# Substitutions in a helical minibinder against a protein kinase domain

The target is a eukaryotic protein kinase domain-containing protein, possibly one domain of a longer chain: MYISIFNICFGYRAPEVLLHSTTYNSPIDIWAVGCIMAELYTFRPLFPGKSEIDEIFKICSVIGSPEKDDWPEGYQLAAAMNFKFPNFSRTSLSVLIPNASQEAVILMEDMLQWNPIKRPTAQQSLRMLLNKESRIQFR

The starting design is a 79-residue minibinder: SEKTVRELAREALAGPPENAVENLVRVIIPFVIEIVTAYYFRKIEEVEASGDPSNKKRKVEVLRRELAEKRRRLRALLQ

Structure prediction before any mutation:
Amino acid sequence: MYISIFNICFGYRAPEVLLHSTTYNSPIDIWAVGCIMAELYTFRPLFPGKSEIDEIFKICSVIGSPEKDDWPEGYQLAAAMNFKFPNFSRTSLSVLIPNASQEAVILMEDMLQWNPIKRPTAQQSLRMLLNKESRIQFR
Amino acid sequence: SEKTVRELAREALAGPPENAVENLVRVIIPFVIEIVTAYYFRKIEEVEASGDPSNKKRKVEVLRRELAEKRRRLRALLQ
Repeated sequence: MYISIFNICFGYRAPEVLLHSTTYNSPIDIWAVGCIMAELYTFRPLFPGKSEIDEIFKICSVIGSPEKDDWPEGYQLAAAMNFKFPNFSRTSLSVLIPNASQEAVILMEDMLQWNPIKRPTAQQSLRMLLNKESRIQFR
Repeated sequence: SEKTVRELAREALAGPPENAVENLVRVIIPFVIEIVTAYYFRKIEEVEASGDPSNKKRKVEVLRRELAEKRRRLRALLQ
């Protein structure tokens, strides 16, 4: 289930959906939660794209482009669309969201991985949010 | 009073494991509602402080209606 309350409907779509995967699964929802978490800190969409291709470029510009070795399936999907990933280096979300705790940054970065199989499960994410040593707060 | 992230996460983990993704989403929605509400209240305050009385009531009513609709949609996701 996708949750969008803002005028940027592409901003929560996972990269595999934007690249027209036909085999995507629940990790697309983990990606959307990561986007929402970041937005809770900044009051701005993390990835404000205006089309599917523009959205992929926005993601690359914020978290860096995927490496082929890290996401070979994503590169296959891109090739099928005649799309080449731009060359952006990684930027930590801690730079973009300085008021987030280290634990919140780690969780958001884990949820916002290009390769869907590397993202945490919902239960792993909930345990991170529950951990009392974690300083994940939105208020 | 509002529940904390930790309280919501505890409740979500106690729920059925087959609904884990849905339960995770439900943890976040209350905070989104809170932020959207705060955003609209700030916009209403700006309109009320603007000093242009001719459309003040109308602009505030539009903003209140937009807020109500956004909150309704978000609350439906909690159901």

The site is largely helical and hydrophobic. Binder helix 1 lies against the target's Leu126, Leu129 and Leu130, while helix 2 runs across its Val33, Leu40 and Phe138. All structures and outcomes here are computed predictions, not measurements. Each mutant carries one substitution in the binder and is compared with the parent, the best design so far.

## Leu24 and the N-terminal loop

L24R ranks worse than the starting design. In the parent, Leu24 of helix 2 packs against the target's Val33, Ala122, Ser125 and Leu126. The mutant cannot be placed reliably, plausibly because a long, charged side chain is costly to bury in this mostly nonpolar hollow.

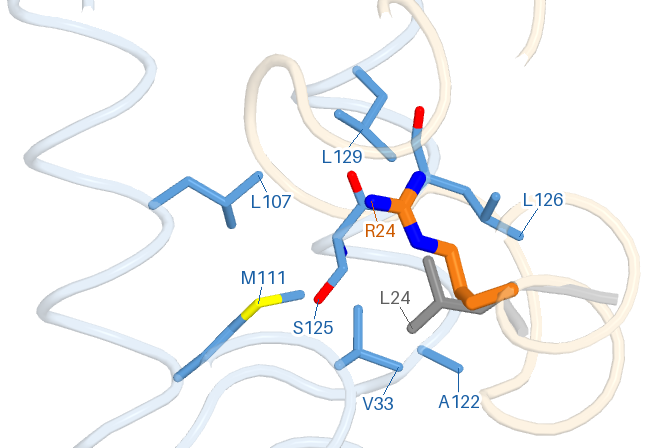
L24R overlaid on the parent's pose, with the old side chain gray, the new one orange and target residues, including Val33, Ala122 and Leu126, blue. The close-ups each come from a single predicted structure, whose polar contacts are dashed; the text counts only contacts that most of the models share.

With L24H, predicted affinity is lower. Leucine's contacts give way to an uncertain binding mode, and histidine's flat, polar ring probably suits the hollow poorly.

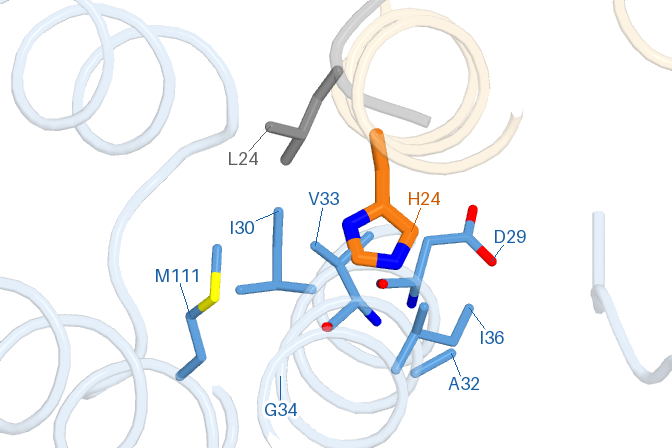
L24H overlaid on the parent's pose, near target Asp29, Ile30 and Val33.

L24V is inferior by the score, and its placement is doubtful. Valine keeps the hydrocarbon character, but it is shorter and branches next to the backbone, so it may fail to span the gap between target Val33 and Leu126.

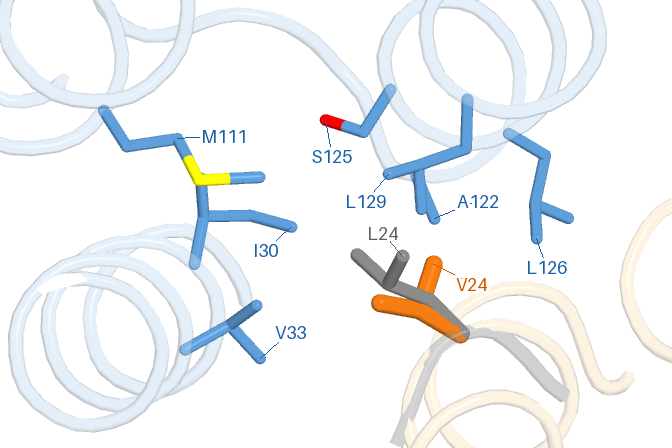
L24V with target Val33, Ala122, Ser125 and Leu126.

Computed binding goes down with T4A. Thr4, in the loop before helix 1, has no consistent contact with the target, so contacts do not explain why the mutant's pose is uncertain. Threonine often caps the start of a helix, a role alanine could not fill.

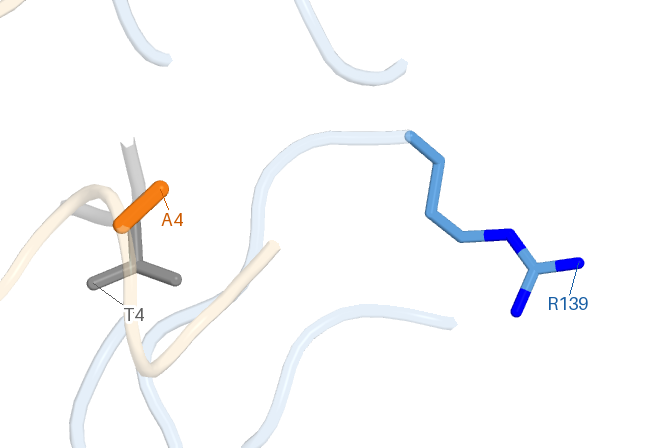
T4A with target Arg139.

L24M weakens the modelled interaction, and no dependable arrangement replaces leucine's packing. Methionine is hydrophobic and similar in size, but unbranched and more flexible. Together, the substitutions at position 24 suggest that shape matters here as well as hydrophobicity.

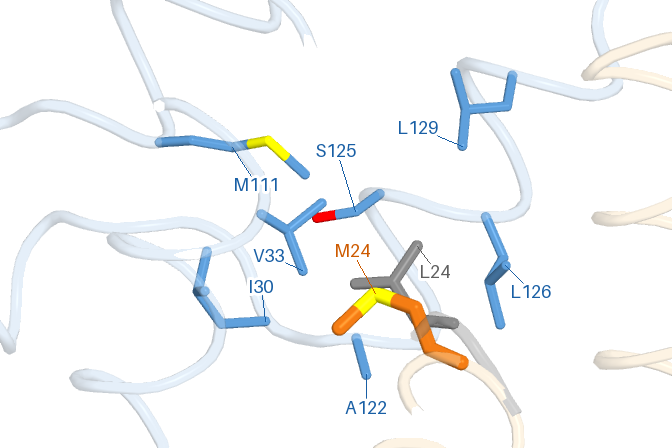
L24M among target Val33, Ala122, Leu126 and Leu129.

## The contact faces of helices 1 and 2

A9Q ranks worse. In the parent, Ala9 holds its methyl group against target Leu129 and Leu130. A longer, polar glutamine may find neither room nor a hydrogen-bond partner there, and the complex is no longer predicted with confidence.

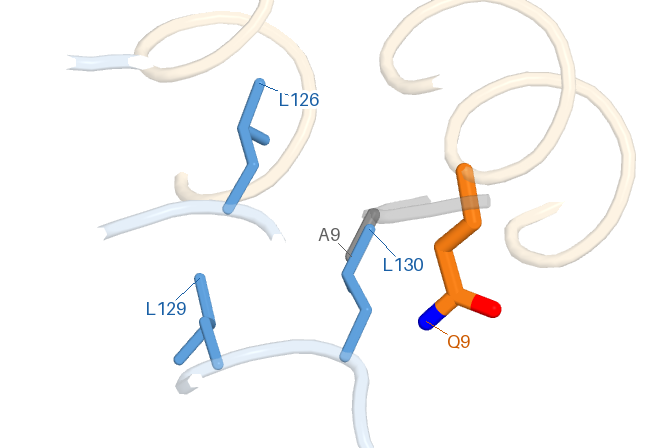
A9Q facing target Leu126, Leu129 and Leu130.

Predicted affinity is lower for R6I. Arg6, near the start of helix 1, packs against target Leu130 and Lys132 and hydrogen-bonds to the Leu130 backbone. Isoleucine cannot make that bond, and its branching may sit awkwardly in the helix, but the mutant's placement is too uncertain to separate these causes.

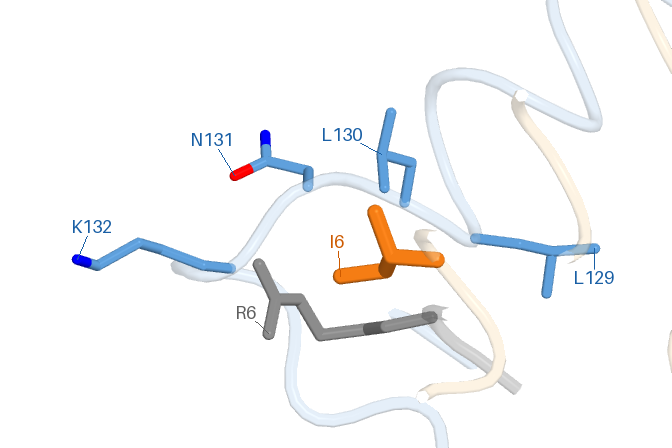
R6I overlaid on the parent's pose, beside target Leu130 and Lys132.

V27A lowers computed binding. Val27 of helix 2 only grazes target Leu126 and Leu129, yet the alanine mutant has no well-defined pose. Valine may help fill the edge of the hydrophobic patch, though such light contact is a thin explanation.

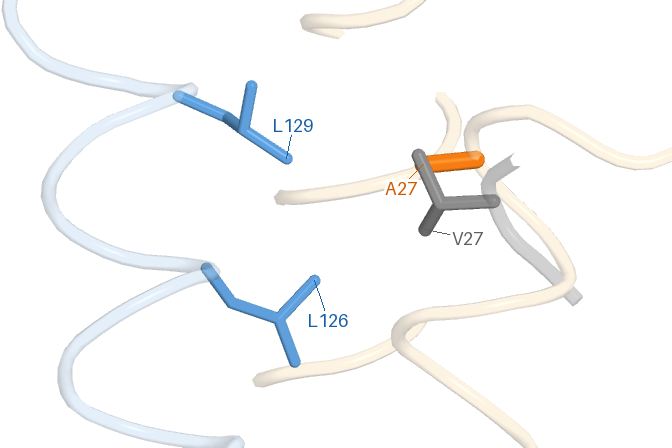
V27A with target Leu126 and Leu129.

The modelled interaction gets weaker with E34I. The parent's Glu34 forms a salt bridge with target Arg139, which an uncharged isoleucine cannot make. That loss could account for the mutant's unsettled placement.

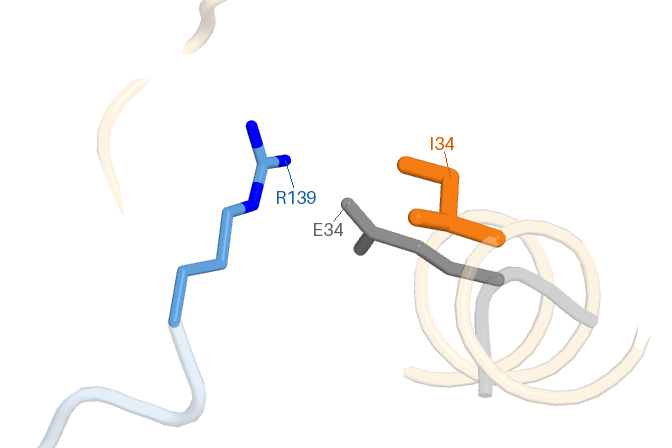
E34I overlaid on the parent's pose, near target Arg139.

A20R is inferior by the score. Ala20 of helix 2 brushes target Ala122, Gln123 and Leu126. Arginine may crowd this close approach, although no trustworthy pose is available to show it.

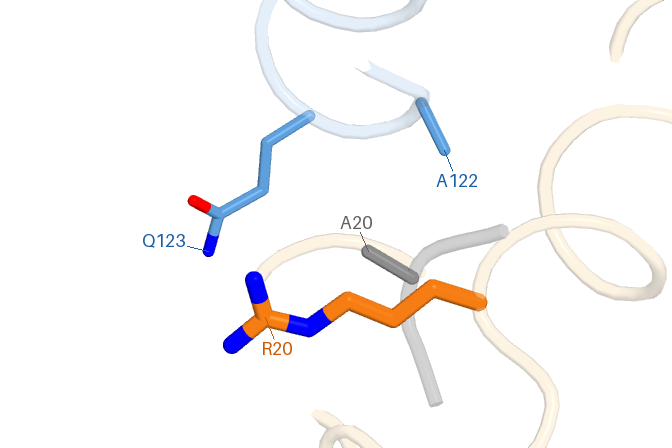
A20R next to target Ala122 and Gln123.

F31D ranks below the parent. Phe31 lays its ring against target Leu40 and Phe138, whereas the mutant's position is unresolved. Aspartate removes a broad nonpolar surface and brings a charge toward hydrophobic partners, both likely penalties.

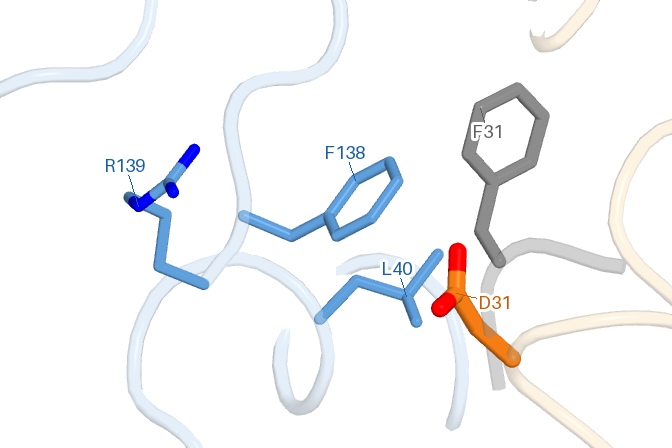
F31D with target Leu40, Phe138 and Arg139.

With A9M, computed binding goes down, and alanine's fit against target Leu129 and Leu130 gives way to an unreliable pose. Since both polar glutamine and nonpolar methionine rank worse, size is probably the constraint at position 9.

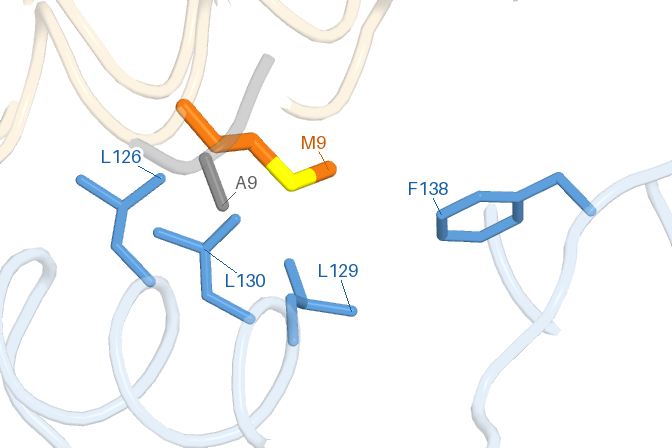
A9M with target Leu126, Leu129, Leu130 and Phe138.

V5I leaves predicted affinity about the same, so the starting design remains the parent. Like valine, isoleucine packs on target Leu129 and Phe138, and its extra carbon seems to add little. Binder Val32 trades target Leu40 for target Ile36. Binder Arg6 also loses its hydrogen bond to the target backbone, which suggests that this bond is dispensable.

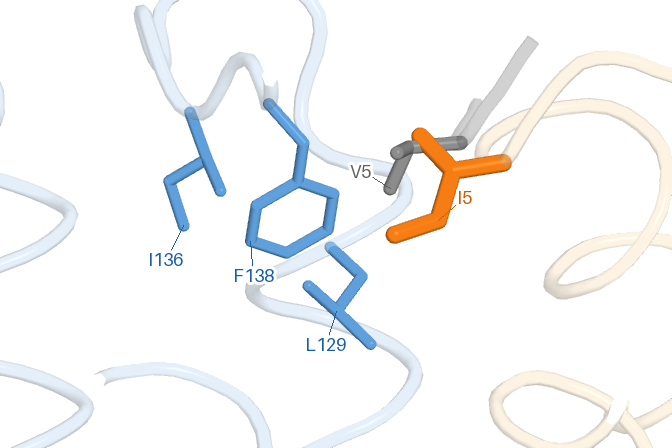
V5I beside target Leu129, Ile136 and Phe138.

## Position 36 and the first turn of helix 1

V36Q ranks far better and becomes the parent. Val36 of helix 2 has no lasting contact with the target, whereas glutamine packs against target Tyr41 and hydrogen-bonds to target Asn99. Its length and terminal amide appear to provide a polar anchor at the rim of the site.

The binder also shifts. Its Val25 now packs on target Val33, and its Val27 on target Leu126 and Leu129. In exchange, binder Val5, Arg6 and Val21 lose their packing on target Leu129, Lys132 and Ala122, respectively. The gain may reflect this reseating as well as the new bond.

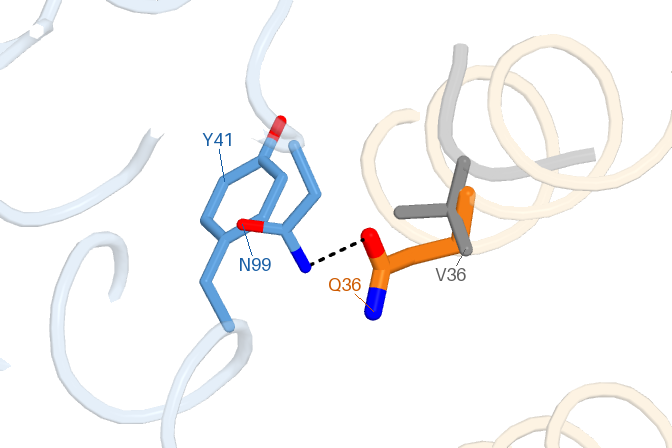
V36Q with target Tyr41 and Asn99, the old binder overlaid on the new pose.

Q36I makes the modelled interaction much weaker, so glutamine stays. Isoleucine keeps neither the packing on target Tyr41 nor the bond to target Asn99, and it finds no stable partner. The pose moves again: binder Val27 leaves target Leu126 and Leu129, binder Val25 swaps target Val33 for target Phe6, and binder Val5 settles on target Leu129 and Phe138. Both valine and isoleucine fall well short of glutamine, supporting the inference that this position needs reach and a polar tip.

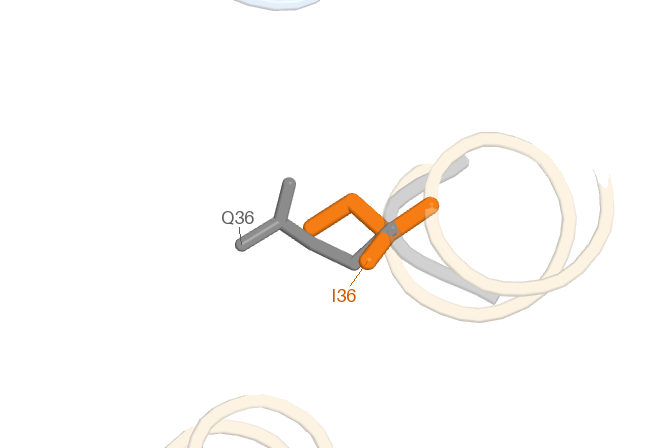
Q36I with the old binder overlaid on the new pose, and no target residue close enough to draw.

With R6P, predicted affinity is much higher, and the substitution is kept alongside V36Q. In this parent, Arg6 packs against target Leu130 and Glu133, while proline retains only Leu130. At the other end of the interface, binder Ile35 gains packing on target Ile136 and Phe138, and binder Gln36 on target Asn99.

The local contacts do not explain so large a gain. Proline is well suited to the first turn of a helix and may stiffen it in a way isoleucine cannot. R6I was made in a different parent, however, so that comparison is indirect.

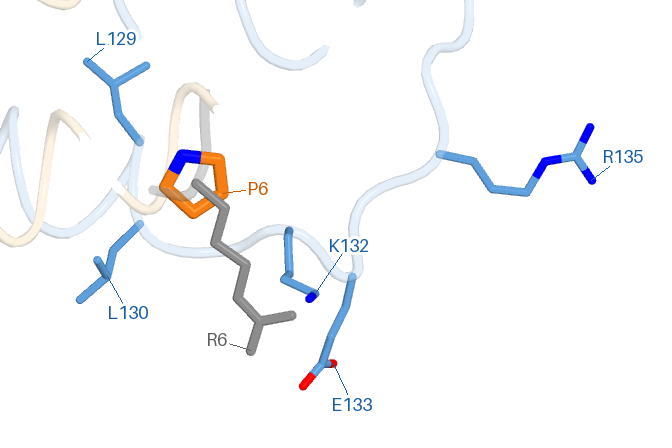
R6P near target Leu130, Lys132 and Glu133.

## The complete interface

The best design combines V36Q and R6P, ranks far better than the start and has a confidently predicted interface.

Its sequence is: SEKTVPELAREALAGPPENAVENLVRVIIPFVIEIQTAYYFRKIEEVEASGDPSNKKRKVEVLRRELAEKRRRLRALLQ

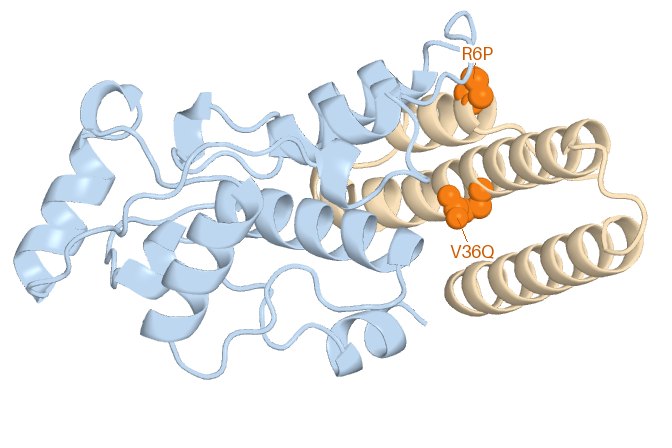
The final complex, with the target pale blue, the binder pale orange and the side chains that differ from the start as orange spheres.

## What the target wants from a binder

The predictions favor a closely fitted hydrophobic core. Binder Leu24 sits between target Val33 and Leu126, a small Ala9 and a fuller Val27 face the target's leucines, and Phe31 offers a large nonpolar surface, ending up against target Met37, Ala104 and Leu129. Binder Ile35, Tyr39 and helix 3 extend the final interface toward target Phe138, Asn99 and Phe43, though these positions are untested.

At the rim, the models favor glutamine at binder position 36, reaching target Tyr41 and Asn99, and, in that background, proline at position 6 against target Leu130. Position 5 accepts valine or isoleucine in the starting design.

They disfavor replacing Leu24 even with valine or methionine, putting charge at 24 or 31, enlarging Ala9 or Ala20, trimming Val27, and placing isoleucine at 6 or a branched hydrocarbon at 36. Thr4 and Glu34 are also best kept, although the Glu34 salt bridge is absent from the final model. Apart from position 36, these cautions come from mutants of the starting design with uncertain poses, so they may partly reflect a fragile starting complex.